# Mutating a minibinder against an HPr family phosphocarrier protein

The target was an HPr family phosphocarrier protein from a Deltaproteobacteria bacterium.

Target sequence: MATLTKSLIIRNPRGLHVRAATVLANALKPFDAEVTITLGEQSANAKSVMHLLLLTAGQGAEVEVSAVGPQAPEAMDAVSDVITDGFGESG

Starting binder sequence: SDDDEDDVEREIERVNDEKDEKIQAAFAANKDSDDEDAVDRELERILEEYKREVEEIYARKRRG

Predicted structure:
């Protein structure tokens, strides 16, 4: 079906490190959607902490988020909120 | 030949699930803790285990 895509900027100083990836993956687990985050040539299943960490996305990295599935709009909103809030980390 | 690749892929998926669970359990167990350094150390240890196990699986698959 339709794939939603959006470009987002990693804002927190430590980037997409293990704590941030865990927050993101947990936020996306309730949604019936496949969510993929891409940095350059690398892509990651956003519901897998390990895959997210392999992106090595640091502060300022521009990532493309894609979501497909019955709850893709809800998942896209959730991932956008988490990333723009800096994964719940102030700063 | 195809059966061997299925075993490797299943092994990779199991390592992912296992480490994801360990990380989430460590994070949840320390949700109310003020000791952020202890959480970070445990998470980093799990991440290093994951990277080594995955690299070994890929290296084995590449060699045959």
């Amino acid at each position: 079906m339709a794939t939603l895509t959006k470009s987002l900027i990693i804002r927190n100083p430590r980037g997409l490190h293990v704590r941030a990836a865990t927050v993101l993956a947990n936020a996306l687990k309730p949604f019936d959607a496949e969510v993929t985050i891409t940095l350059g040539e690398q892509s990651a299943n956003a519901k897998s902490v390990m895959h997210l960490l392999l992106l090595t996305a640091g502060q300022g990295a521009e990532v493309e988020v894609s979501a497909v599935g019955p709850q893709a709009p809800e998942a896209m909103d959730a991932v956008s909120d988490v990333i723009t809030d800096g994964f719940g980390e102030s700063g | 030949s195809d059966d061997d690749e299925d075993d490797v892929e299943r092994e990779i998926e199991r390592v992912n699930d296992e480490k994801d669970e360990k990380i989430q359990a460590a994070f949840a167990a320390n949700k109310d803790s003020d000791d952020e350094d202890a959480v970070d150390r445990e998470l980093e240890r799990i991440l290093e285990e994951y990277k080594r196990e995955v690299e070994e699986i890929y290296a084995r698959k590449r060699r045959g």

All structures and binding outcomes described here were computed, not measured.

## 1. Glu36Gln

Glu36Gln was predicted to destabilize binding relative to the starting design, the first reference. In binder helix 2, Glu36 had formed a salt bridge with target Arg19. Glutamine kept the shape but removed the charge, which may explain why the mutant could not be placed reliably.

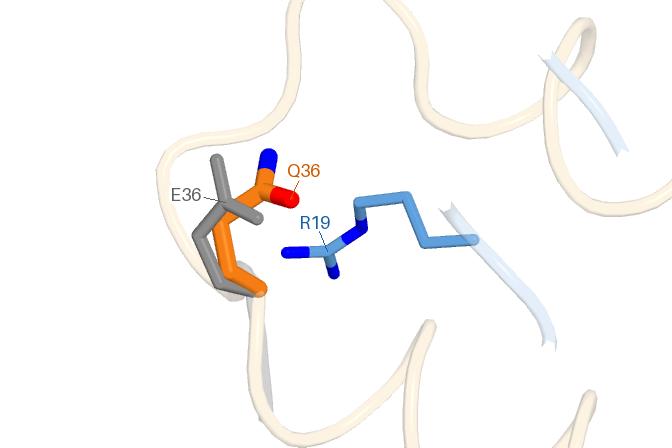
Glu36Gln overlaid on the reference pose near Arg19, with the old side chain gray, the new one orange and target residues blue. In every panel, a dashed line is a polar contact in that particular model; the text follows the consensus of the predictions, so the two can differ.

## 2. Gln24His

The Gln24His mutant's predicted binding paralleled the reference, which was retained. In binder helix 1, Gln24 had hydrogen-bonded to target Asn26 and Lys29; histidine kept only the Asn26 bond. Elsewhere, binder Phe27 lost target Val23, and binder Asp40 lost its salt bridge to target Arg14, apparently at little cost.

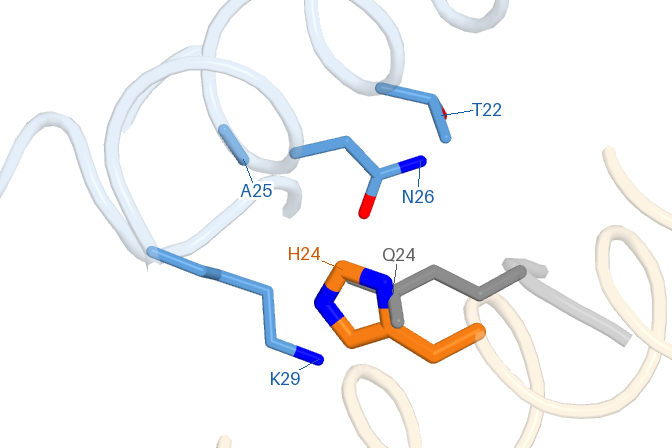
Gln24His with target Thr22, Ala25, Asn26 and Lys29.

## 3. Phe27His

With Phe27His, predicted affinity declined from the reference. The helix 1 phenylalanine had rested against target Arg19, Thr22 and Val23, whereas the mutant's placement was uncertain. A smaller, more polar ring probably covered this partly nonpolar surface less well.

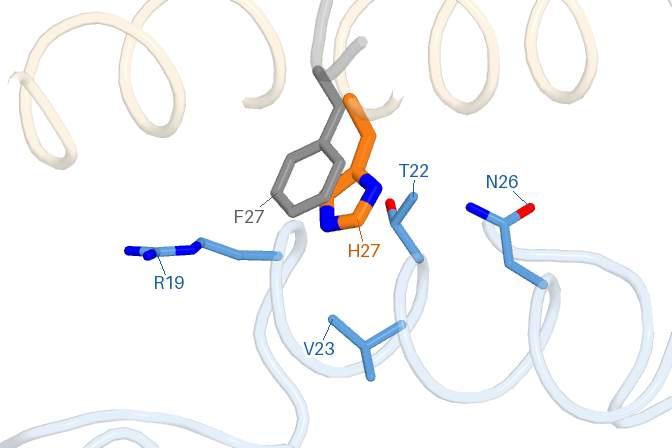
Phe27His with target Arg19, Thr22, Val23 and Asn26.

## 4. Leu43Phe/Leu47Met

Leu43Phe/Leu47Met was computed to be destabilizing for binding. In helix 2, Leu43 had touched target Val18, and Leu47 target Leu53. Both replacements were hydrophobic, so the lack of a dependable pose suggested a problem of shape, though neither could be blamed individually.

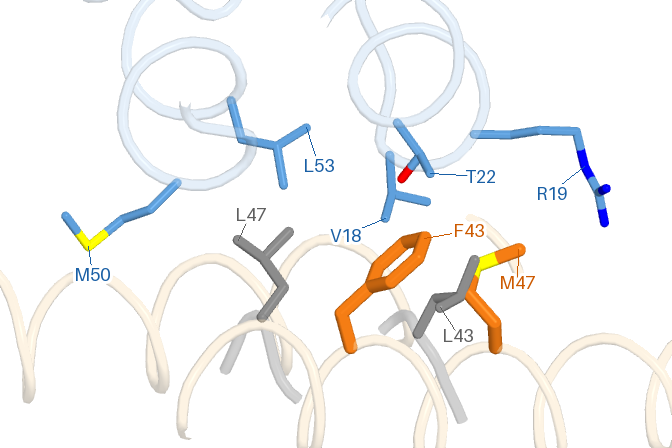
Leu43Phe/Leu47Met with target Val18, Arg19, Thr22, Met50 and Leu53.

## 5. Lys19Thr

The Lys19Thr mutant was expected to bind about as well as the reference and was not kept. Threonine preserved this helix 1 position's contact with target Met50, while binder Leu47 additionally reached target Val18. Lysine's length and charge seemed dispensable.

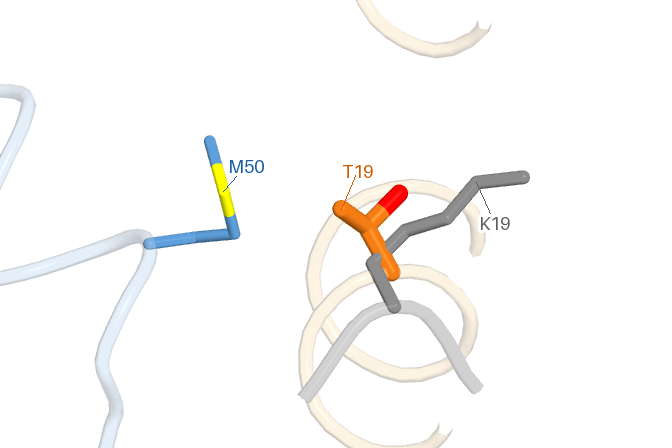
Lys19Thr beside target Met50.

## 6. Asp40Ser

Modelled affinity fell below the reference with Asp40Ser. From helix 2, Asp40 had formed salt bridges with target Arg14 and Arg19. Short, neutral serine could not balance those charges, a likely reason that no convincing complex emerged.

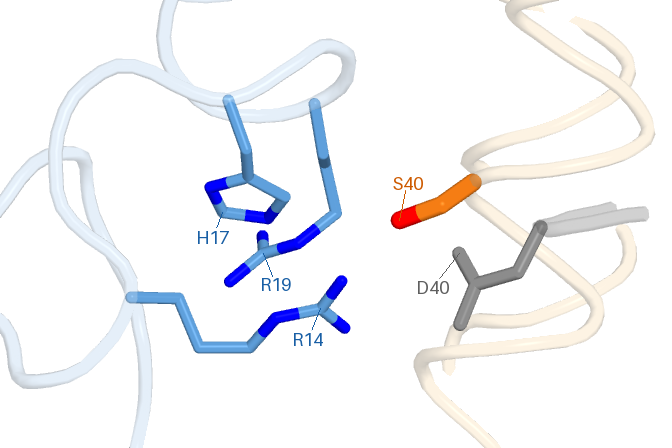
Asp40Ser with target Arg14, His17 and Arg19.

## 7. Leu47His

Leu47His was predicted to stabilize binding and became the reference. Leucine had contacted target Leu53; histidine lay against both Leu53 and Val18. Its flat ring may have fitted between them better, although Leu47 had also reached Val18 in the Lys19Thr mutant without benefit, so that contact was an incomplete explanation.

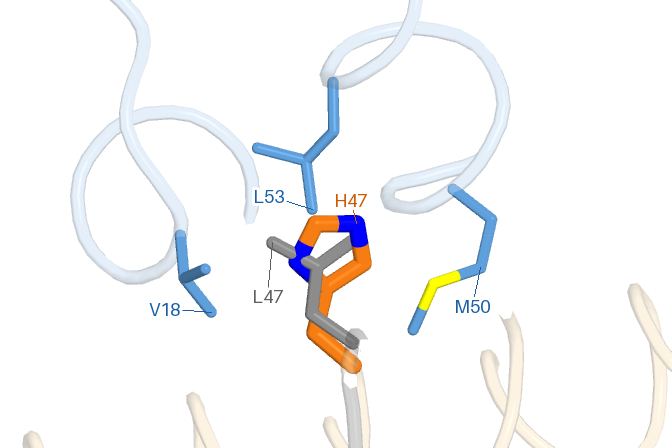
Leu47His with target Val18, Met50 and Leu53.

## 8. Asp40Gln/Tyr50Val

In the prediction, Asp40Gln/Tyr50Val underperformed the reference by a wide margin and yielded no trustworthy pose. Glutamine removed the charge that paired with target Arg14 and Arg19, while valine removed the helix 2 ring that had covered target Met50. Either loss could have contributed.

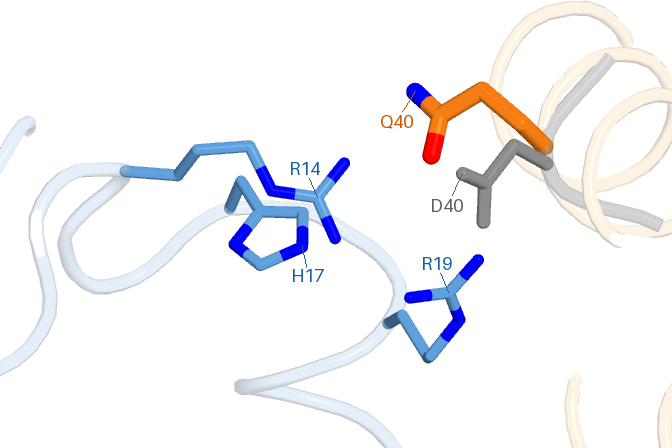
Asp40Gln overlaid on the reference pose near target Arg14, His17 and Arg19.

## 9. Glu48Arg

Glu48Arg brought a steep decline in predicted affinity, and the binder's position became uncertain. Glu48, in helix 2, had made no steady contact with the target, so contacts did not explain the result. Reversing its charge may have disturbed the binder's own helices or weakened its attraction to the target's basic residues.

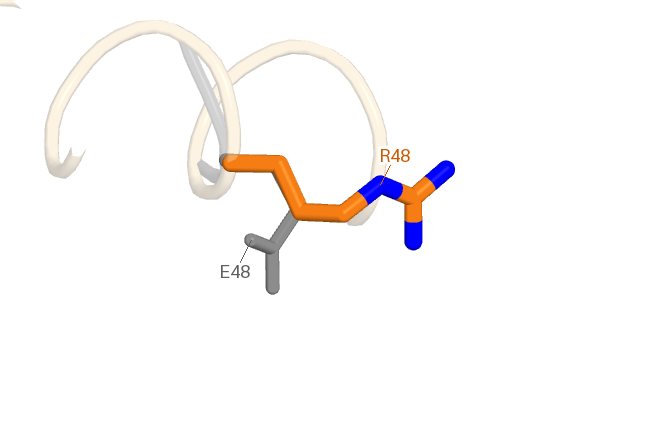
Glu48Arg overlaid on the reference pose, with no target residue near enough to draw.

## 10. Asp20Asn

Asp20Asn was computed to be strongly destabilizing for binding, leaving no reliable pose. In helix 1, Asp20 had hydrogen-bonded to target Ser48 and to the backbone of Val49 and Met50. Backbone NH groups at the start of a helix favor a negatively charged acceptor, and neutral asparagine was probably a poor substitute despite its similar size.

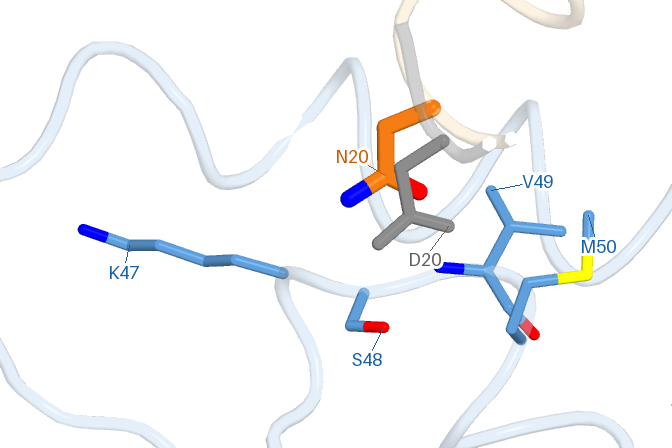
Asp20Asn overlaid on the reference pose near target Lys47, Ser48, Val49 and Met50.

## 11. Glu44Pro

The Glu44Pro mutant's modelled binding fell short of the reference, with no well-defined placement. Glu44 had touched target Val18. Proline lacks a backbone NH and may have distorted helix 2, which also carried the binder's Asp40, Leu43 and His47.

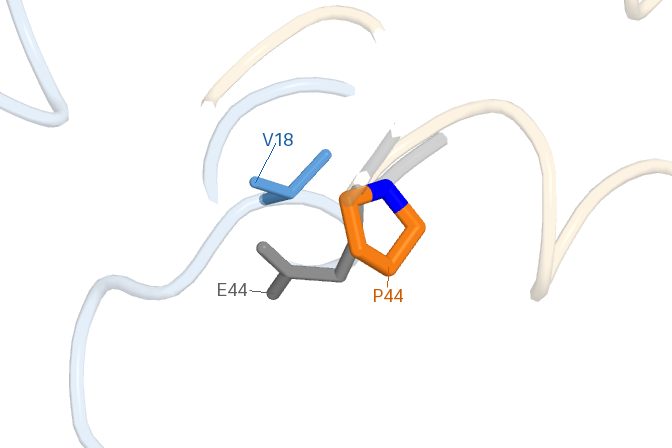
Glu44Pro beside target Val18.

## 12. Phe27Leu/Asp40Glu

Predicted affinity dropped below the reference with Phe27Leu/Asp40Glu. Leucine kept phenylalanine's contact with target Thr22 but lost Val23, while glutamate preserved the salt bridges to target Arg14 and Arg19. The contacts pointed toward the missing ring, but a cost from the longer acid could not be excluded.

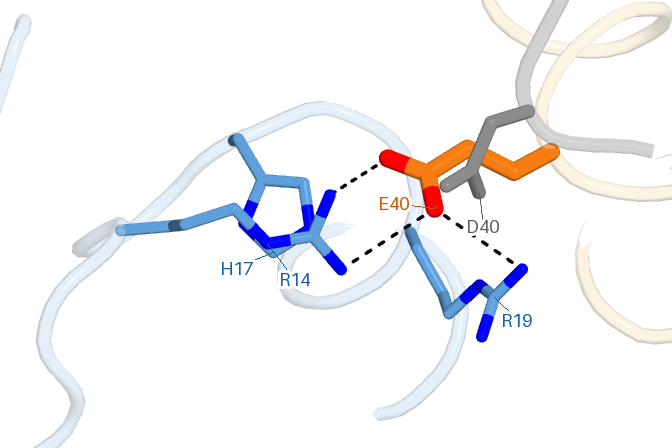
Asp40Glu with target Arg14, His17 and Arg19.

## 13. Lys19Ser/Gln24Phe

Lys19Ser/Gln24Phe was predicted to be stabilizing, and both mutations entered the reference. Serine maintained lysine's contact with target Met50. Gln24 had by then only grazed target Thr22, Ala25, Asn26, Lys29 and Val49, whereas phenylalanine settled against all of them, and binder Ile23 regained contact with Thr22. The broad nonpolar ring plausibly filled a loosely occupied patch, though neither mutation was tested alone.

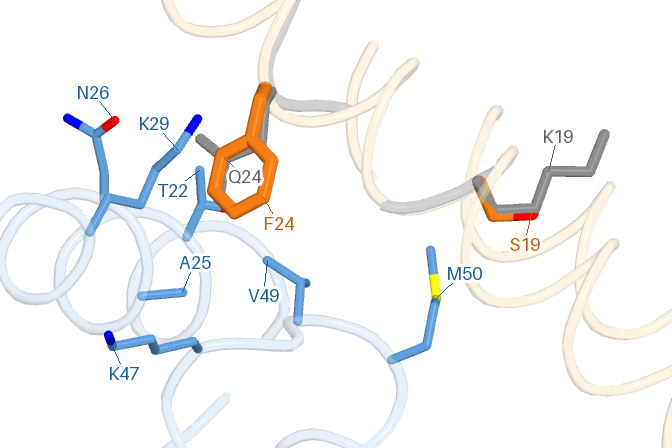
Lys19Ser/Gln24Phe with target Thr22, Ala25, Asn26, Lys29, Val49 and Met50.

## 14. Glu36Leu

The Glu36Leu mutant outperformed the reference in predicted binding and replaced it. Glu36 had lost its original salt bridge in this background and scarcely reached target Arg19. Leucine lay against that arginine, probably using its aliphatic stem. Glutamine may have fared poorly earlier because it offered neither a charge nor a comparably nonpolar surface.

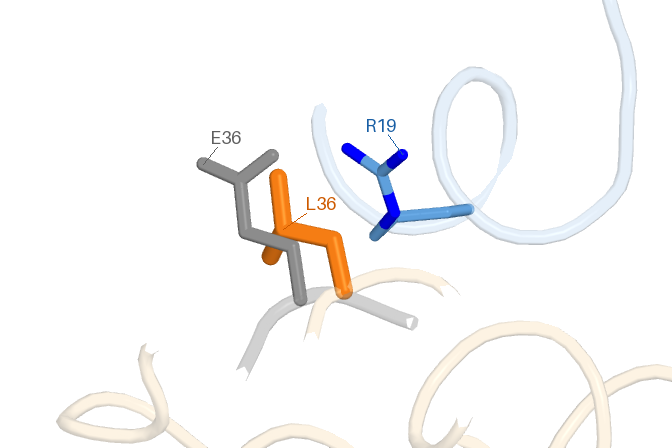
Glu36Leu beside target Arg19.

## 15. Phe27Trp

With Phe27Trp, computed affinity showed no real departure from the reference, which stayed in place. Tryptophan retained target Thr22 and Val23 and added Arg19 and Asn26, but binder Phe24 lost Thr22. The larger ring may have gained surface at its neighbor's expense.

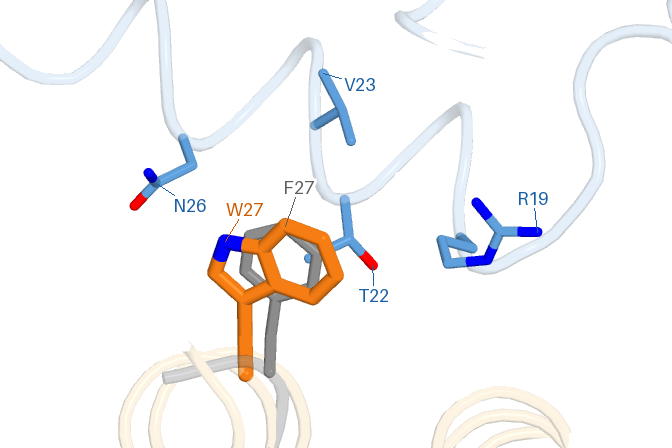
Phe27Trp with target Arg19, Thr22, Val23 and Asn26.

## 16. Leu36Pro/Glu44Leu

Leu36Pro/Glu44Leu was expected to destabilize binding. Proline gave up leucine's contact with target Arg19. Leu44 pressed against target Val18, which glutamate had only brushed in this reference, and binder Phe27 gained target Asn26. The loss at position 36 perhaps outweighed these additions, but the mutations were not separated.

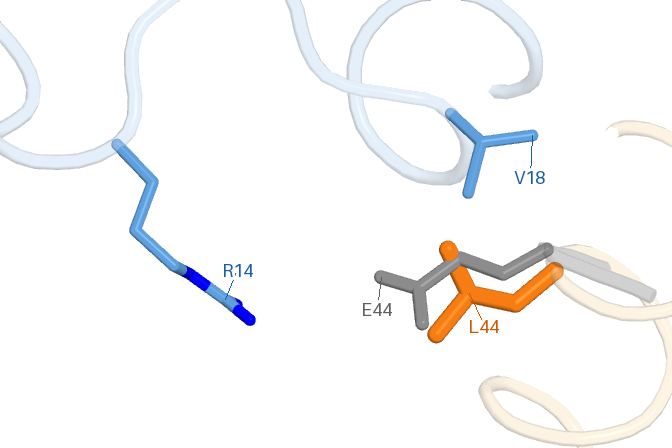
Glu44Leu with target Arg14 and Val18.

## 17. Asp20Ile

The Asp20Ile mutant's predicted binding lay far below the reference, and no credible pose was found. Isoleucine's side chain could not accept aspartate's hydrogen bonds from target Ser48 and the Val49 and Met50 backbone. It would probably have left those donors covered without a partner.

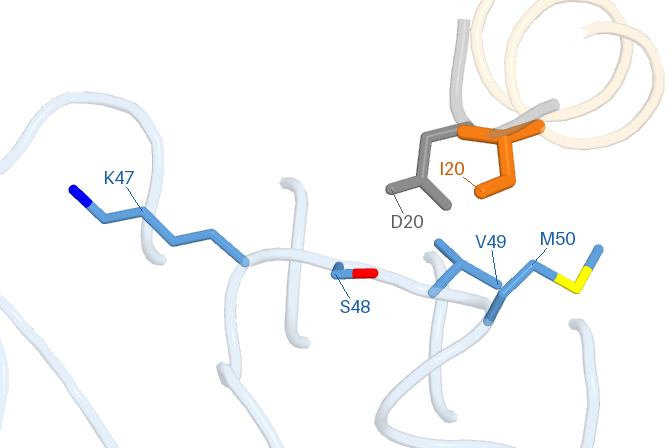
Asp20Ile with target Lys47, Ser48, Val49 and Met50.

## 18. Asn16Phe/Asp20Tyr

Modelled affinity declined sharply from the reference with Asn16Phe/Asp20Tyr, and the binding arrangement was left unresolved. In helix 1, Asn16 had hydrogen-bonded to target Ser48 and touched Met50, next to the bonds made by binder Asp20. Bulky rings likely disrupted this polar site. Since the other Asp20 replacements had been similarly costly alone, the effect of Asn16Phe remained unknown.

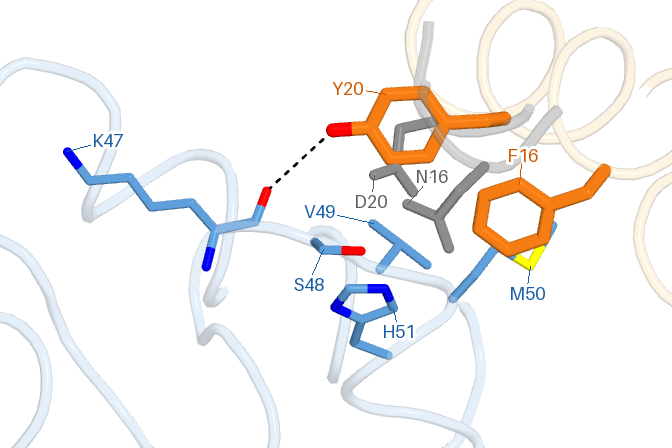
Asn16Phe/Asp20Tyr with target Lys47, Ser48, Val49, Met50 and His51.

## What the predictions favored

The best design combined Lys19Ser, Gln24Phe, Glu36Leu and Leu47His. It was predicted to bind far better than the starting design, with a confidently modelled interface.

Final binder sequence: SDDDEDDVEREIERVNDESDEKIFAAFAANKDSDDLDAVDRELERIHEEYKREVEEIYARKRRG

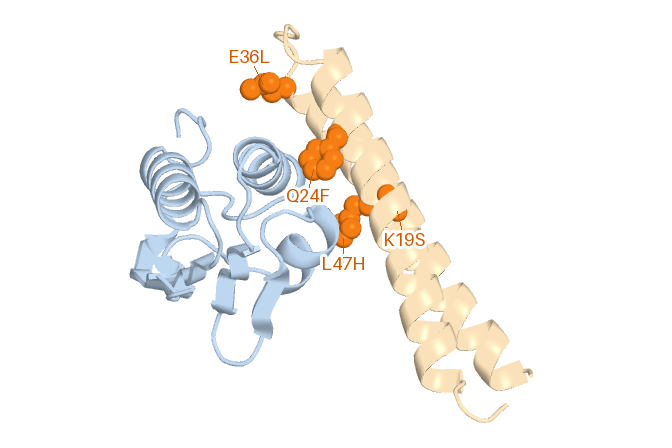
The final complex, with the target pale blue, the binder pale orange and side chains that differ from the start as orange spheres.

The predictions favored a binder with acidic anchors and well-fitted packing around them. Binder Asp20, facing target Ser48 and the Val49 and Met50 backbone, tolerated none of the replacements tried. Position 40 appeared to need a negative charge for target Arg14 and Arg19, with aspartate the best-supported choice.

In helix 1, the favored design placed phenylalanine at 24, over the patch between target Thr22, Lys29 and Val49, and a large aromatic residue at 27, over Thr22 and Val23. In helix 2, it used leucine at 36 against target Arg19 and histidine at 47 against Val18 and Leu53. Binder Asn16, Ile23, Leu43 and Tyr50 completed the surface around target Val18 and Met50, although none was tested alone. Binder position 19 accepted small polar residues.

The predictions argued against neutralizing either acidic anchor, putting a smaller or more polar residue at 27, introducing proline into helix 2, or reversing the charge of binder Glu48, even though it made no steady contact with the target.